Researcher: The surface this nanobody covers is a set of strands with exposed aromatic side chains, bordered by loops, on a bacterial CSD domain-containing protein.

The target sequence is: MPTGKIKWVSQQMGAGFIRSDEGKNVFFRLSAIRSSEMKTIRRGQCVSFDIVENLKSISPTAASVKTSDTMDD

The starting binder is: EVQLVESGGGLVQPGGSLRLSCAASGFTSIILLSSWVRQAPGKGLEWVADIFPDDGNIYYVDSVKGRFTISRDNAKKSLYLQMNSLRAEDTAVYYCARISLSPASGPPVYHRGQGTLVTVSS

Folding the sequences together gives this model.
């Protein structure tokens, strides 16, 4: 499962970028984040995510962005 | 029509410096990321330096930290890469790239220029 850290996020623009562990910029929209995790989303937060293929972009798009703080059980 | 035009490449000796420039025109959307991306012979694309829209958050690939500096001039709609202490492994075609905001449910829009060749050789 791909992992990385949030490098930039904007509530106003509803979007952000993850720097993957492999050094790629990965775009995400805030809609890819569960509402329960929204308050932990900030620059530097470690995340895991699914990649949605984007053949026309060198910056793939993330779906299902999850933070390390999401599991308390 | 969106255009990105790179300039400033050339042949330079190891230890030398070059300054790349990128002129942008035709953009009407919000820019989320401005970057320099390079492709060395026989290799894939590598993100070299990124600058984001707010406080100018800046990131570099590890191999260029301390040697390269990205900057922008919003009035001139230009992006720059100052490359110092150049090494043979920096030889590549350097592209100016931008990623802009797409409609809420669509993918981001990616733009790239034609590139400028940098050759570092004795």
């Amino acid at each position: 499962m791909p992992t990385g850290k949030i490098k930039w996020v904007s509530q106003q623009m509803g979007a952000g970028f993850i720097r993957s562990d492999e050094g790629k910029n990965v775009f995400f929209r805030l809609s890819a984040i569960r509402s329960s995790e929204m308050k932990t989303i900030r620059r530097g937060q470690c995340v895991s995510f699914d990649i949605v293929e984007n053949l026309k972009s060198i910056s793939p798009t993330a779906a299902s962005v999850k933070t390390s703080d999401t599991m308390d059980d | 029509e969106v255009q990105l035009v790179e300039s400033g490449g050339g042949l330079v000796q190891p230890g030398g410096s070059l300054r790349l420039s990128c002129a942008a025109s035709g953009f009407t959307s919000i820019i989320l990321l401005s970057s320099w991306v390079r492709q060395a012979p026989g290799k894939g694309l590598e993100w070299v330096a990124d600058i984001f829209p707010d406080d100018g958050n800046i990131y570099y690939v590890d191999s260029v930290k301390g040697r390269f500096t990205i900057s922008r001039d919003n009035a001139k709609k230009s992006l720059y890469l100052q490359m110092n202490s150049l090494r043979a492994e920096d030889t590549a075609v350097y592209y100016c790239a931008r990623i802009s905001l797409s409609p809420a449910s669509g993918p981001p829009v990616y733009h790239r220029g034609q590139g400028t060749l940098v050759t570092v050789s004795s």

Modeller: Binder Leu32, Leu33, Phe52, Ile99 and Pro108 cover target Trp8, Phe17 and Phe27. Numbering is sequential, not an antibody scheme. All structures and binding effects here are computed and await experimental confirmation.

Researcher: Call the best binder so far the parent sequence. Where does the variant with Asp50 to Ser and Tyr59 to Asp land against it?

Modeller: Below it, in the predictions. In CDR2, Ser50 loses the hydrogen bond to target Asn25. Asp59 forms a salt bridge with target Lys7, which apparently cannot replace tyrosine's packing and hydrogen bonds with target Lys7 and Arg43.

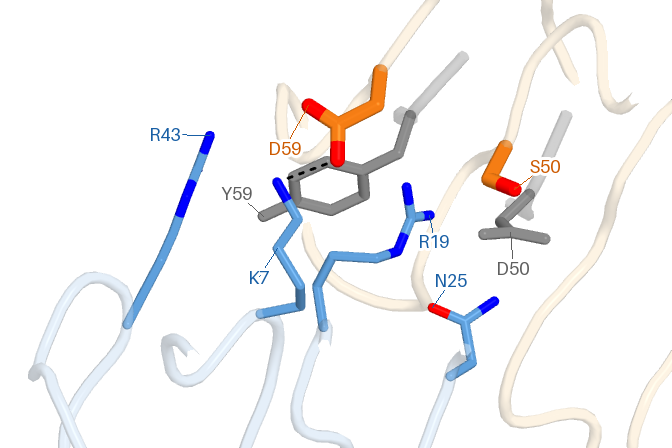
Asp50 to Ser and Tyr59 to Asp, old side chains gray and new orange, with target Lys7, Asn25 and Arg43 in blue. Here and below, any dashes link polar atoms that lie close in one sampled model; the discussion ignores those that don't recur across predictions.

Researcher: Does Asp50 to Phe with Pro108 to Asn bind more tightly?

Modeller: No, predicted binding is far weaker. Asp50 bonded to target Asn25, and CDR3's Pro108 rested against target Phe27. The variant has no reliable placement, so its contacts are unknown.

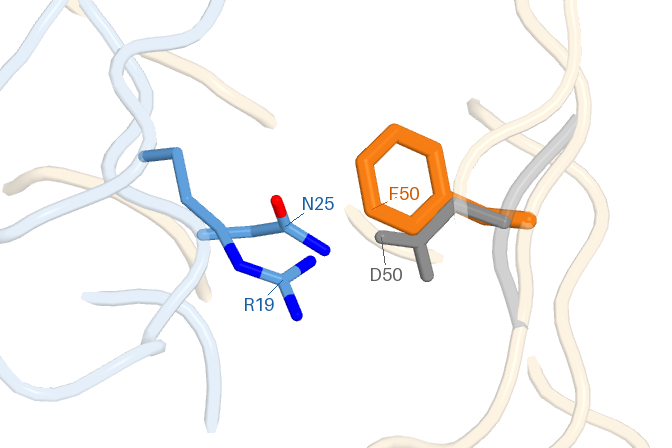
Asp50 to Phe, overlaid on the parent's pose, near target Arg19 and Asn25.

Researcher: Is complex formation favoured or disfavoured by Ala104 to Asp with Pro108 to Arg?

Modeller: Neither, as modelled, so the parent sequence stays. Position 104 hardly engages either way. Arg108 keeps target Phe27 and adds hydrogen bonds to target Ser59 and Thr61, perhaps offset by bonds lost from CDR2.

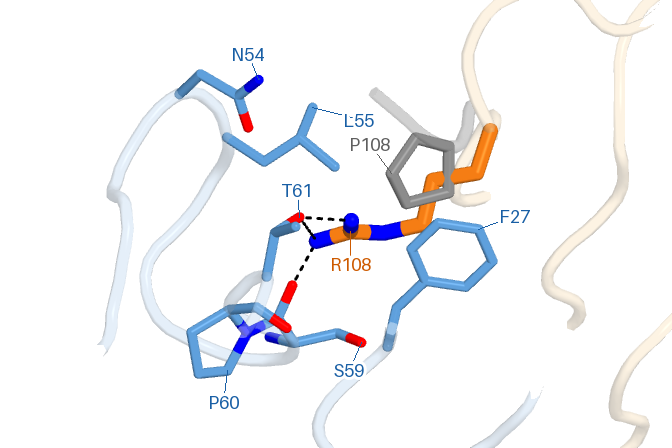
Pro108 to Arg near target Phe27, Ser59 and Thr61.

Researcher: Is the variant with Leu33 to Gln, Asp50 to Glu and Ser102 to Arg a stronger binder?

Modeller: No, it is predicted to be weaker, with an uncertain pose. CDR1's Leu33 touched target Phe17 and Asn25. Polar glutamine may cover that ring poorly, but the mutations cannot be separated.

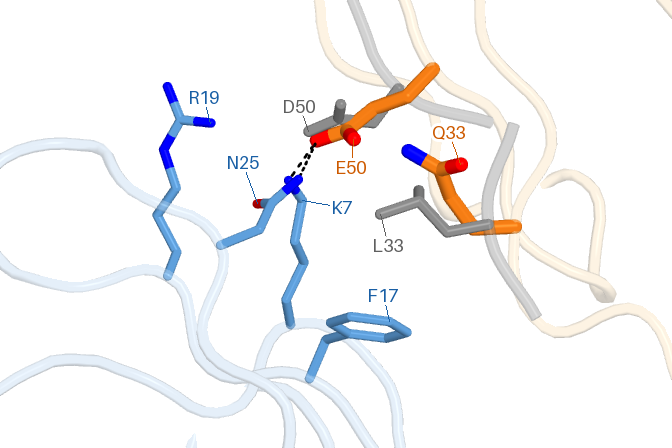
Leu33 to Gln and Asp50 to Glu near target Phe17 and Asn25.

Researcher: Does Asp50 to Asn with Pro103 to Tyr improve affinity?

Modeller: No, computed affinity drops sharply. Pro103 only grazed target Arg29, while Asn50 removes a charge beside target Asn25. Without a dependable pose, the cause stays open.

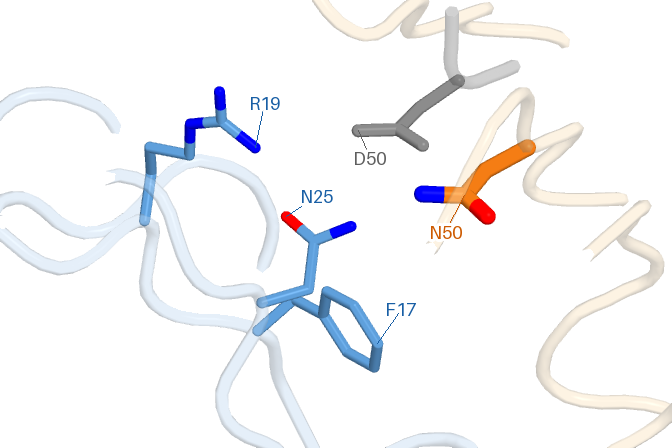
Asp50 to Asn near target Phe17, Arg19 and Asn25.

Researcher: Does binding rise after Pro53 to Tyr, Tyr59 to Gln and Ser105 to Glu?

Modeller: No, predicted binding falls steeply, and the placement is unclear. Pro53 lay against target Trp8, and Tyr59 against target Lys7 and Arg43. Disturbing either contact could contribute.

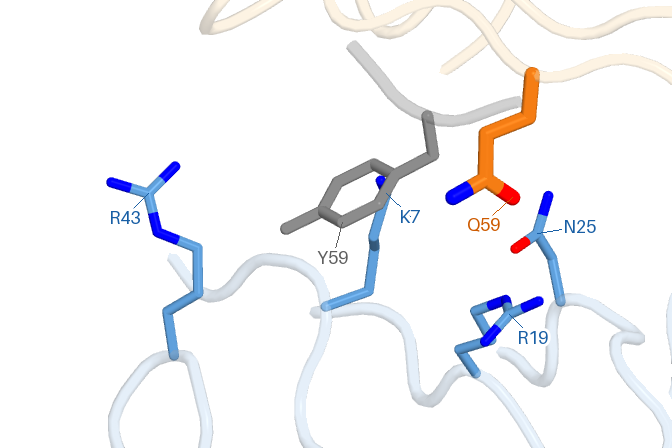
Tyr59 to Gln near target Lys7, Arg19 and Arg43.

Researcher: Where do Leu33 to Glu, Tyr59 to Glu and Gly106 to Asp leave the binder?

Modeller: Far below the parent sequence, with no trustworthy modelled pose. Acids replace side chains that covered target Phe17 and Lys7, and a glycine whose backbone bonded to target Arg29. Nearby positive charges seem insufficient to compensate.

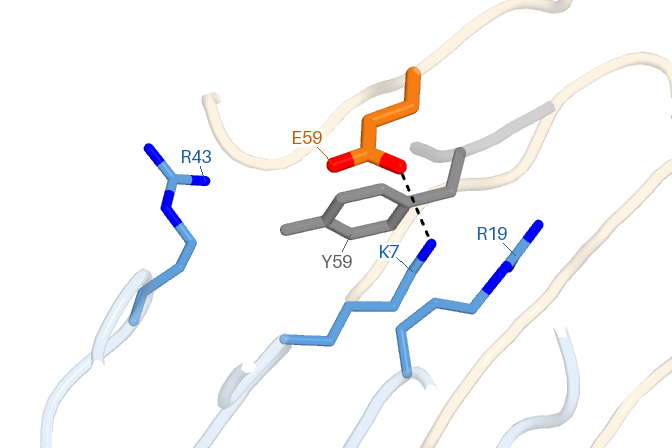
Tyr59 to Glu near target Lys7, Arg19 and Arg43.

Researcher: Do Leu32 to Arg, Leu33 to Pro and Ser102 to Thr tighten binding?

Modeller: No, predicted binding is essentially unchanged, and they are not kept. Arg32 gives up leucine's contacts with the target aromatics, but Pro33 meets target Trp8, Met13 and Phe17, and binder Asp62 gains a salt bridge to target Arg19. These shifts may balance.

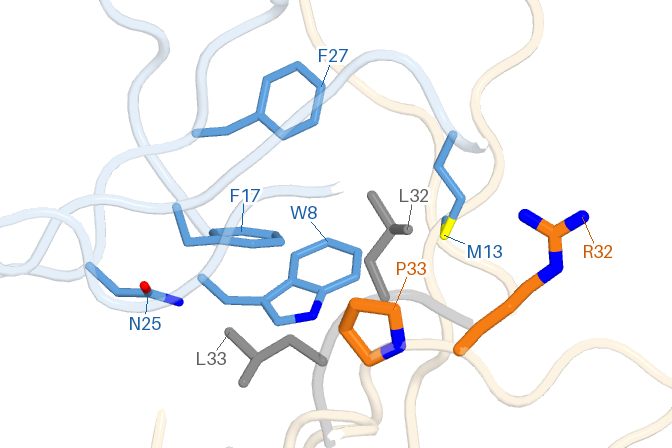
Leu32 to Arg and Leu33 to Pro near target Trp8, Met13 and Phe17.

Researcher: Do Leu33 to Met, Asp54 to Glu and Leu101 to Trp favour or disfavour the complex?

Modeller: They are predicted to favour it, and all enter the parent sequence. In CDR3, Leu101 only skimmed the surface, whereas tryptophan's broad ring spreads over target Met13, Gly14, Ala15, Phe27 and Arg29. Met33 preserves leucine's contacts. Glu54 trades a hydrogen bond to target Trp8 for packing there and a bond to target Ser10.

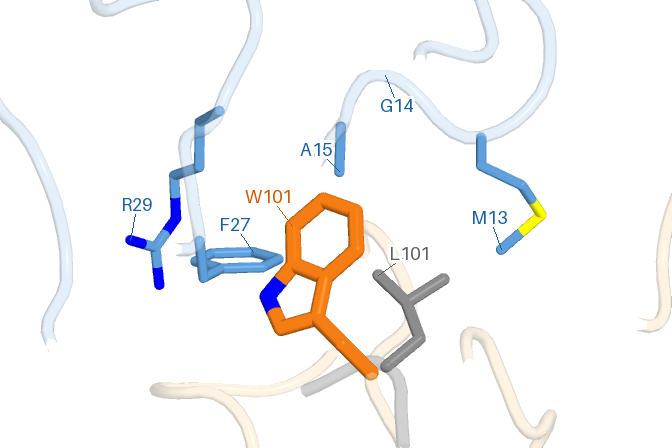
Leu101 to Trp near target Met13, Ala15, Phe27 and Arg29.

Researcher: Is Ile99 to Pro with Trp101 to Leu a stronger binder?

Modeller: No, it is expected to be weaker. Pro99 still touches target Phe17, but Leu101 retains only target Phe27, suggesting that tryptophan's breadth matters.

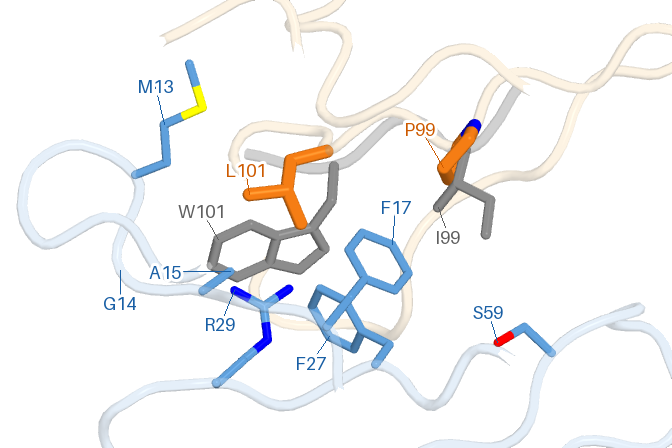
Ile99 to Pro and Trp101 to Leu near target Phe17, Phe27 and Arg29.

Researcher: Tell me whether Asn57 to Ile with Tyr59 to Trp improves affinity.

Modeller: Yes, predicted affinity improves, and both carry forward. Ile57 settles against target Trp8 and Arg43, which Asn57 only brushed in the parent sequence. Trp59 loses a hydrogen bond to target Arg19 but still lies against it and target Lys7. Added nonpolar surface plausibly helps, since these basic side chains have hydrocarbon stems.

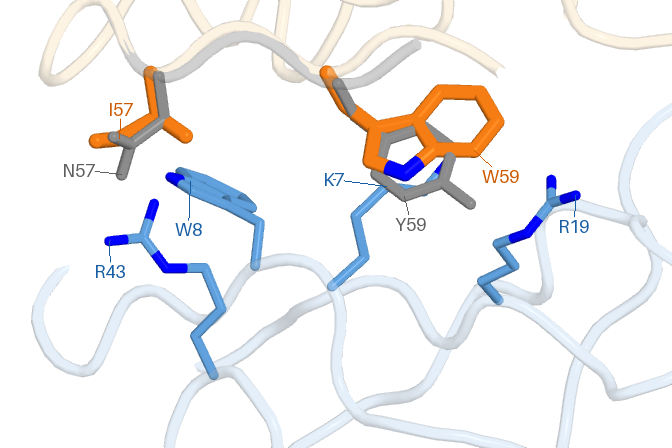
Asn57 to Ile and Tyr59 to Trp near target Lys7, Trp8, Arg19 and Arg43.

Researcher: Determine whether binding rises after Phe52 to Ile and Tyr110 to Arg.

Modeller: No, computed binding falls greatly. Phe52 spanned target Lys7, Trp8 and Phe17, whereas Ile52 reaches only Trp8. Arg110 adds hydrogen bonds to target Ser57, Ser59 and Thr61, but the lost aromatic coverage may outweigh them.

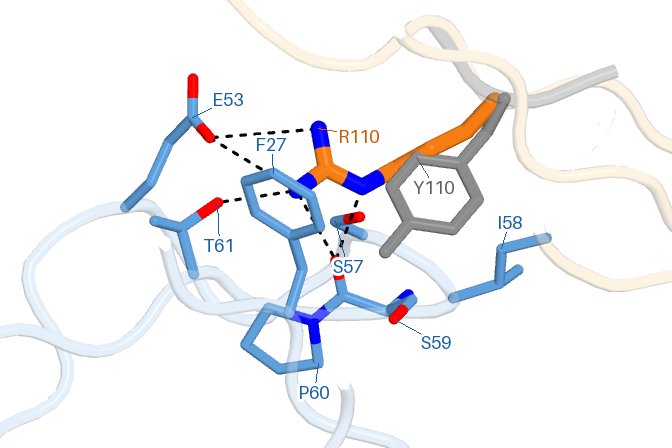
Tyr110 to Arg near target Ser57, Ile58, Ser59 and Thr61.

Researcher: Where does Pro108 to Ala with Tyr110 to Gly land?

Modeller: Above the parent sequence in the predictions, so it takes over. Ala108 keeps target Phe27, and its backbone bonds to target Asn54. Gly110 exchanges tyrosine's contact with target Ile58 for backbone hydrogen bonds to target Lys56 and Ser57. Alanine has the amide hydrogen proline lacks, and smaller residues may let CDR3 approach this loop.

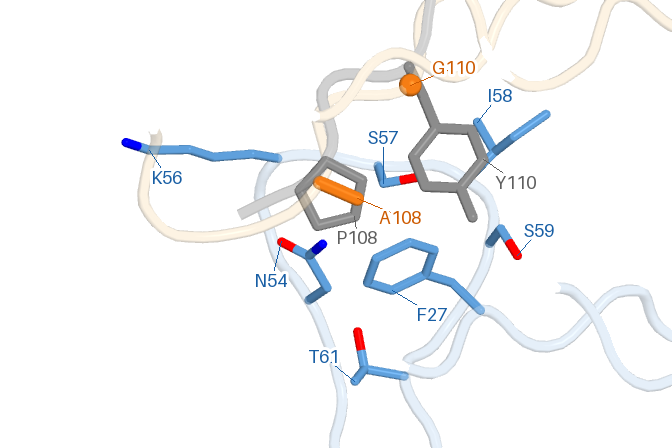
Pro108 to Ala and Tyr110 to Gly near target Phe27, Asn54, Lys56 and Ser57.

Researcher: Does the variant with Trp59 to Gln, Ile99 to Leu and Trp101 to Tyr bind more tightly?

Modeller: No, modelled binding is much weaker, with no settled pose. Shrinking the tryptophans may uncover target Lys7, Arg19 and Phe27, though reshaping Ile99 beside target Phe17 could also matter.

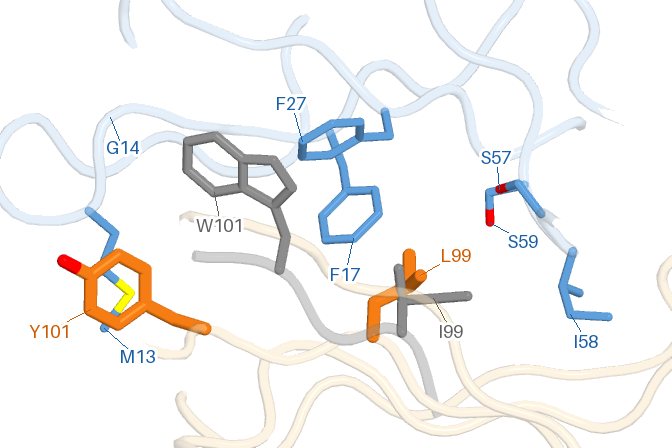
Ile99 to Leu and Trp101 to Tyr near target Phe17 and Phe27.

Researcher: Is the complex favoured or disfavoured by Trp59 to Lys with Pro107 to Thr?

Modeller: Strongly disfavoured, as predicted. Lys59 keeps target Lys7 but loses target Arg19, possibly through charge repulsion. Position 107 stays peripheral, although neighbouring Ala108 loses its bond to target Asn54.

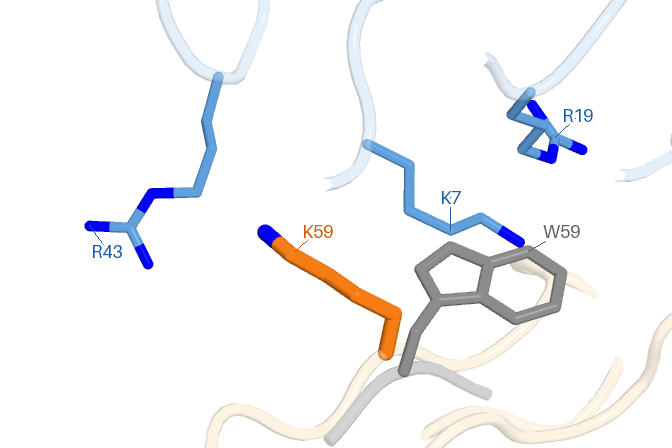
Trp59 to Lys near target Lys7, Arg19 and Arg43.

Researcher: Do Trp59 to Tyr and Pro107 to Gly make a stronger binder?

Modeller: No, a weaker one is predicted. Tyr59 keeps both target partners and regains the bond to target Arg19, while position 107 scarcely engages, so the contacts don't explain it. A smaller ring or a floppier CDR3 might.

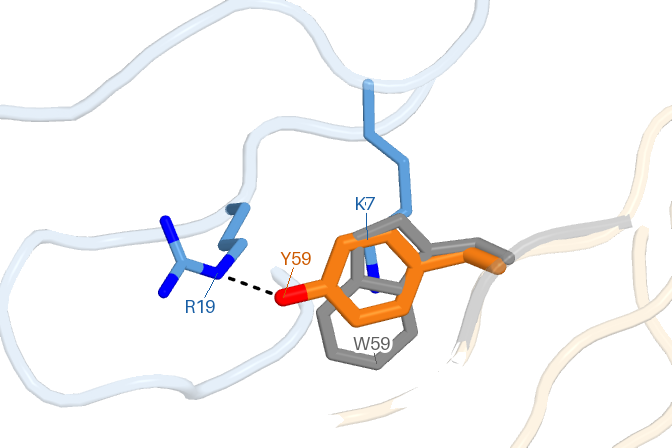
Trp59 to Tyr near target Lys7 and Arg19.

Researcher: Does affinity improve with Phe52 to Trp and Gly110 to Ser?

Modeller: No, expected affinity drops heavily, and the pose is doubtful. Extra bulk might crowd target Trp8 and Phe17, where Phe52 sat, or disrupt Gly110's backbone bonds to the target loop.

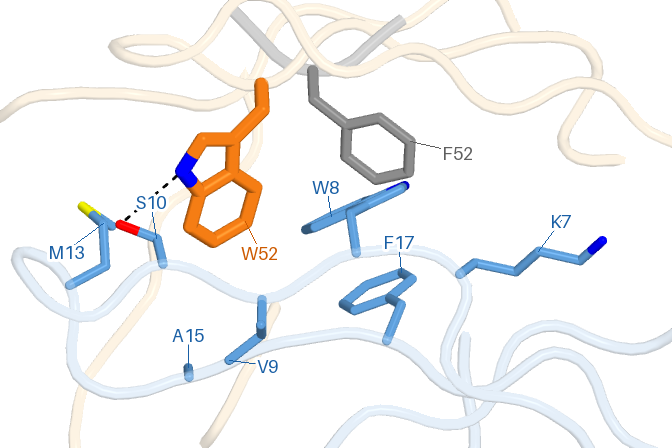
Phe52 to Trp near target Lys7, Trp8 and Phe17.

Researcher: Does binding rise after Glu54 to Asp and Ser102 to Thr?

Modeller: No, predicted binding falls. The shorter Asp54 loses the bond to target Ser10 and hardly reaches target Trp8. Position 102 has little contact either way, making lost reach the likelier cause.

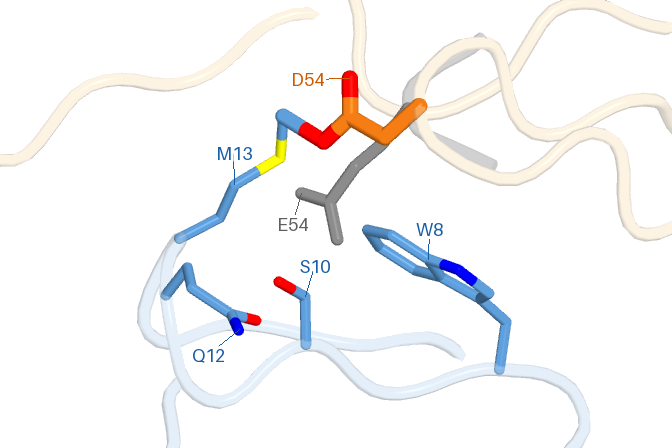
Glu54 to Asp near target Trp8 and Ser10.

Researcher: Which design is best overall?

Modeller: The one carrying Met33, Glu54, Ile57, Trp59, Trp101, Ala108 and Gly110. It is predicted to bind far better than the start, with a confidently modelled interface.

Its sequence is: EVQLVESGGGLVQPGGSLRLSCAASGFTSIILMSSWVRQAPGKGLEWVADIFPEDGIIWYVDSVKGRFTISRDNAKKSLYLQMNSLRAEDTAVYYCARISWSPASGPAVGHRGQGTLVTVSS

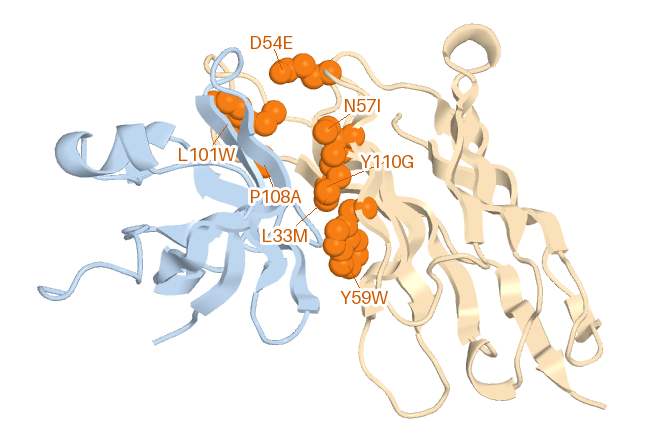
The final complex, target pale blue and binder pale orange, with side chains that differ from the start as orange spheres.

Researcher: What does this target want from a binder?

Modeller: The predictions favour hydrophobic cover over target Trp8, Phe17 and Phe27, supplied by binder Leu32, Met33, Phe52, Ile57, Ile99 and a broad Trp101. Around that core, they favour a large aromatic at binder position 59 against target Lys7 and Arg19, Asp50 pairing with target Lys7 and Asn25, and Glu54 reaching target Ser10. Small residues at binder positions 108 and 110 suit backbone bonding to the target loop.

Variants that replaced Asp50 or Phe52, shrank Trp101, or put a nonaromatic residue at 59 all fared worse in the predictions, so those are the changes to avoid. Because the mutations came in groups, each single-position preference remains an inference.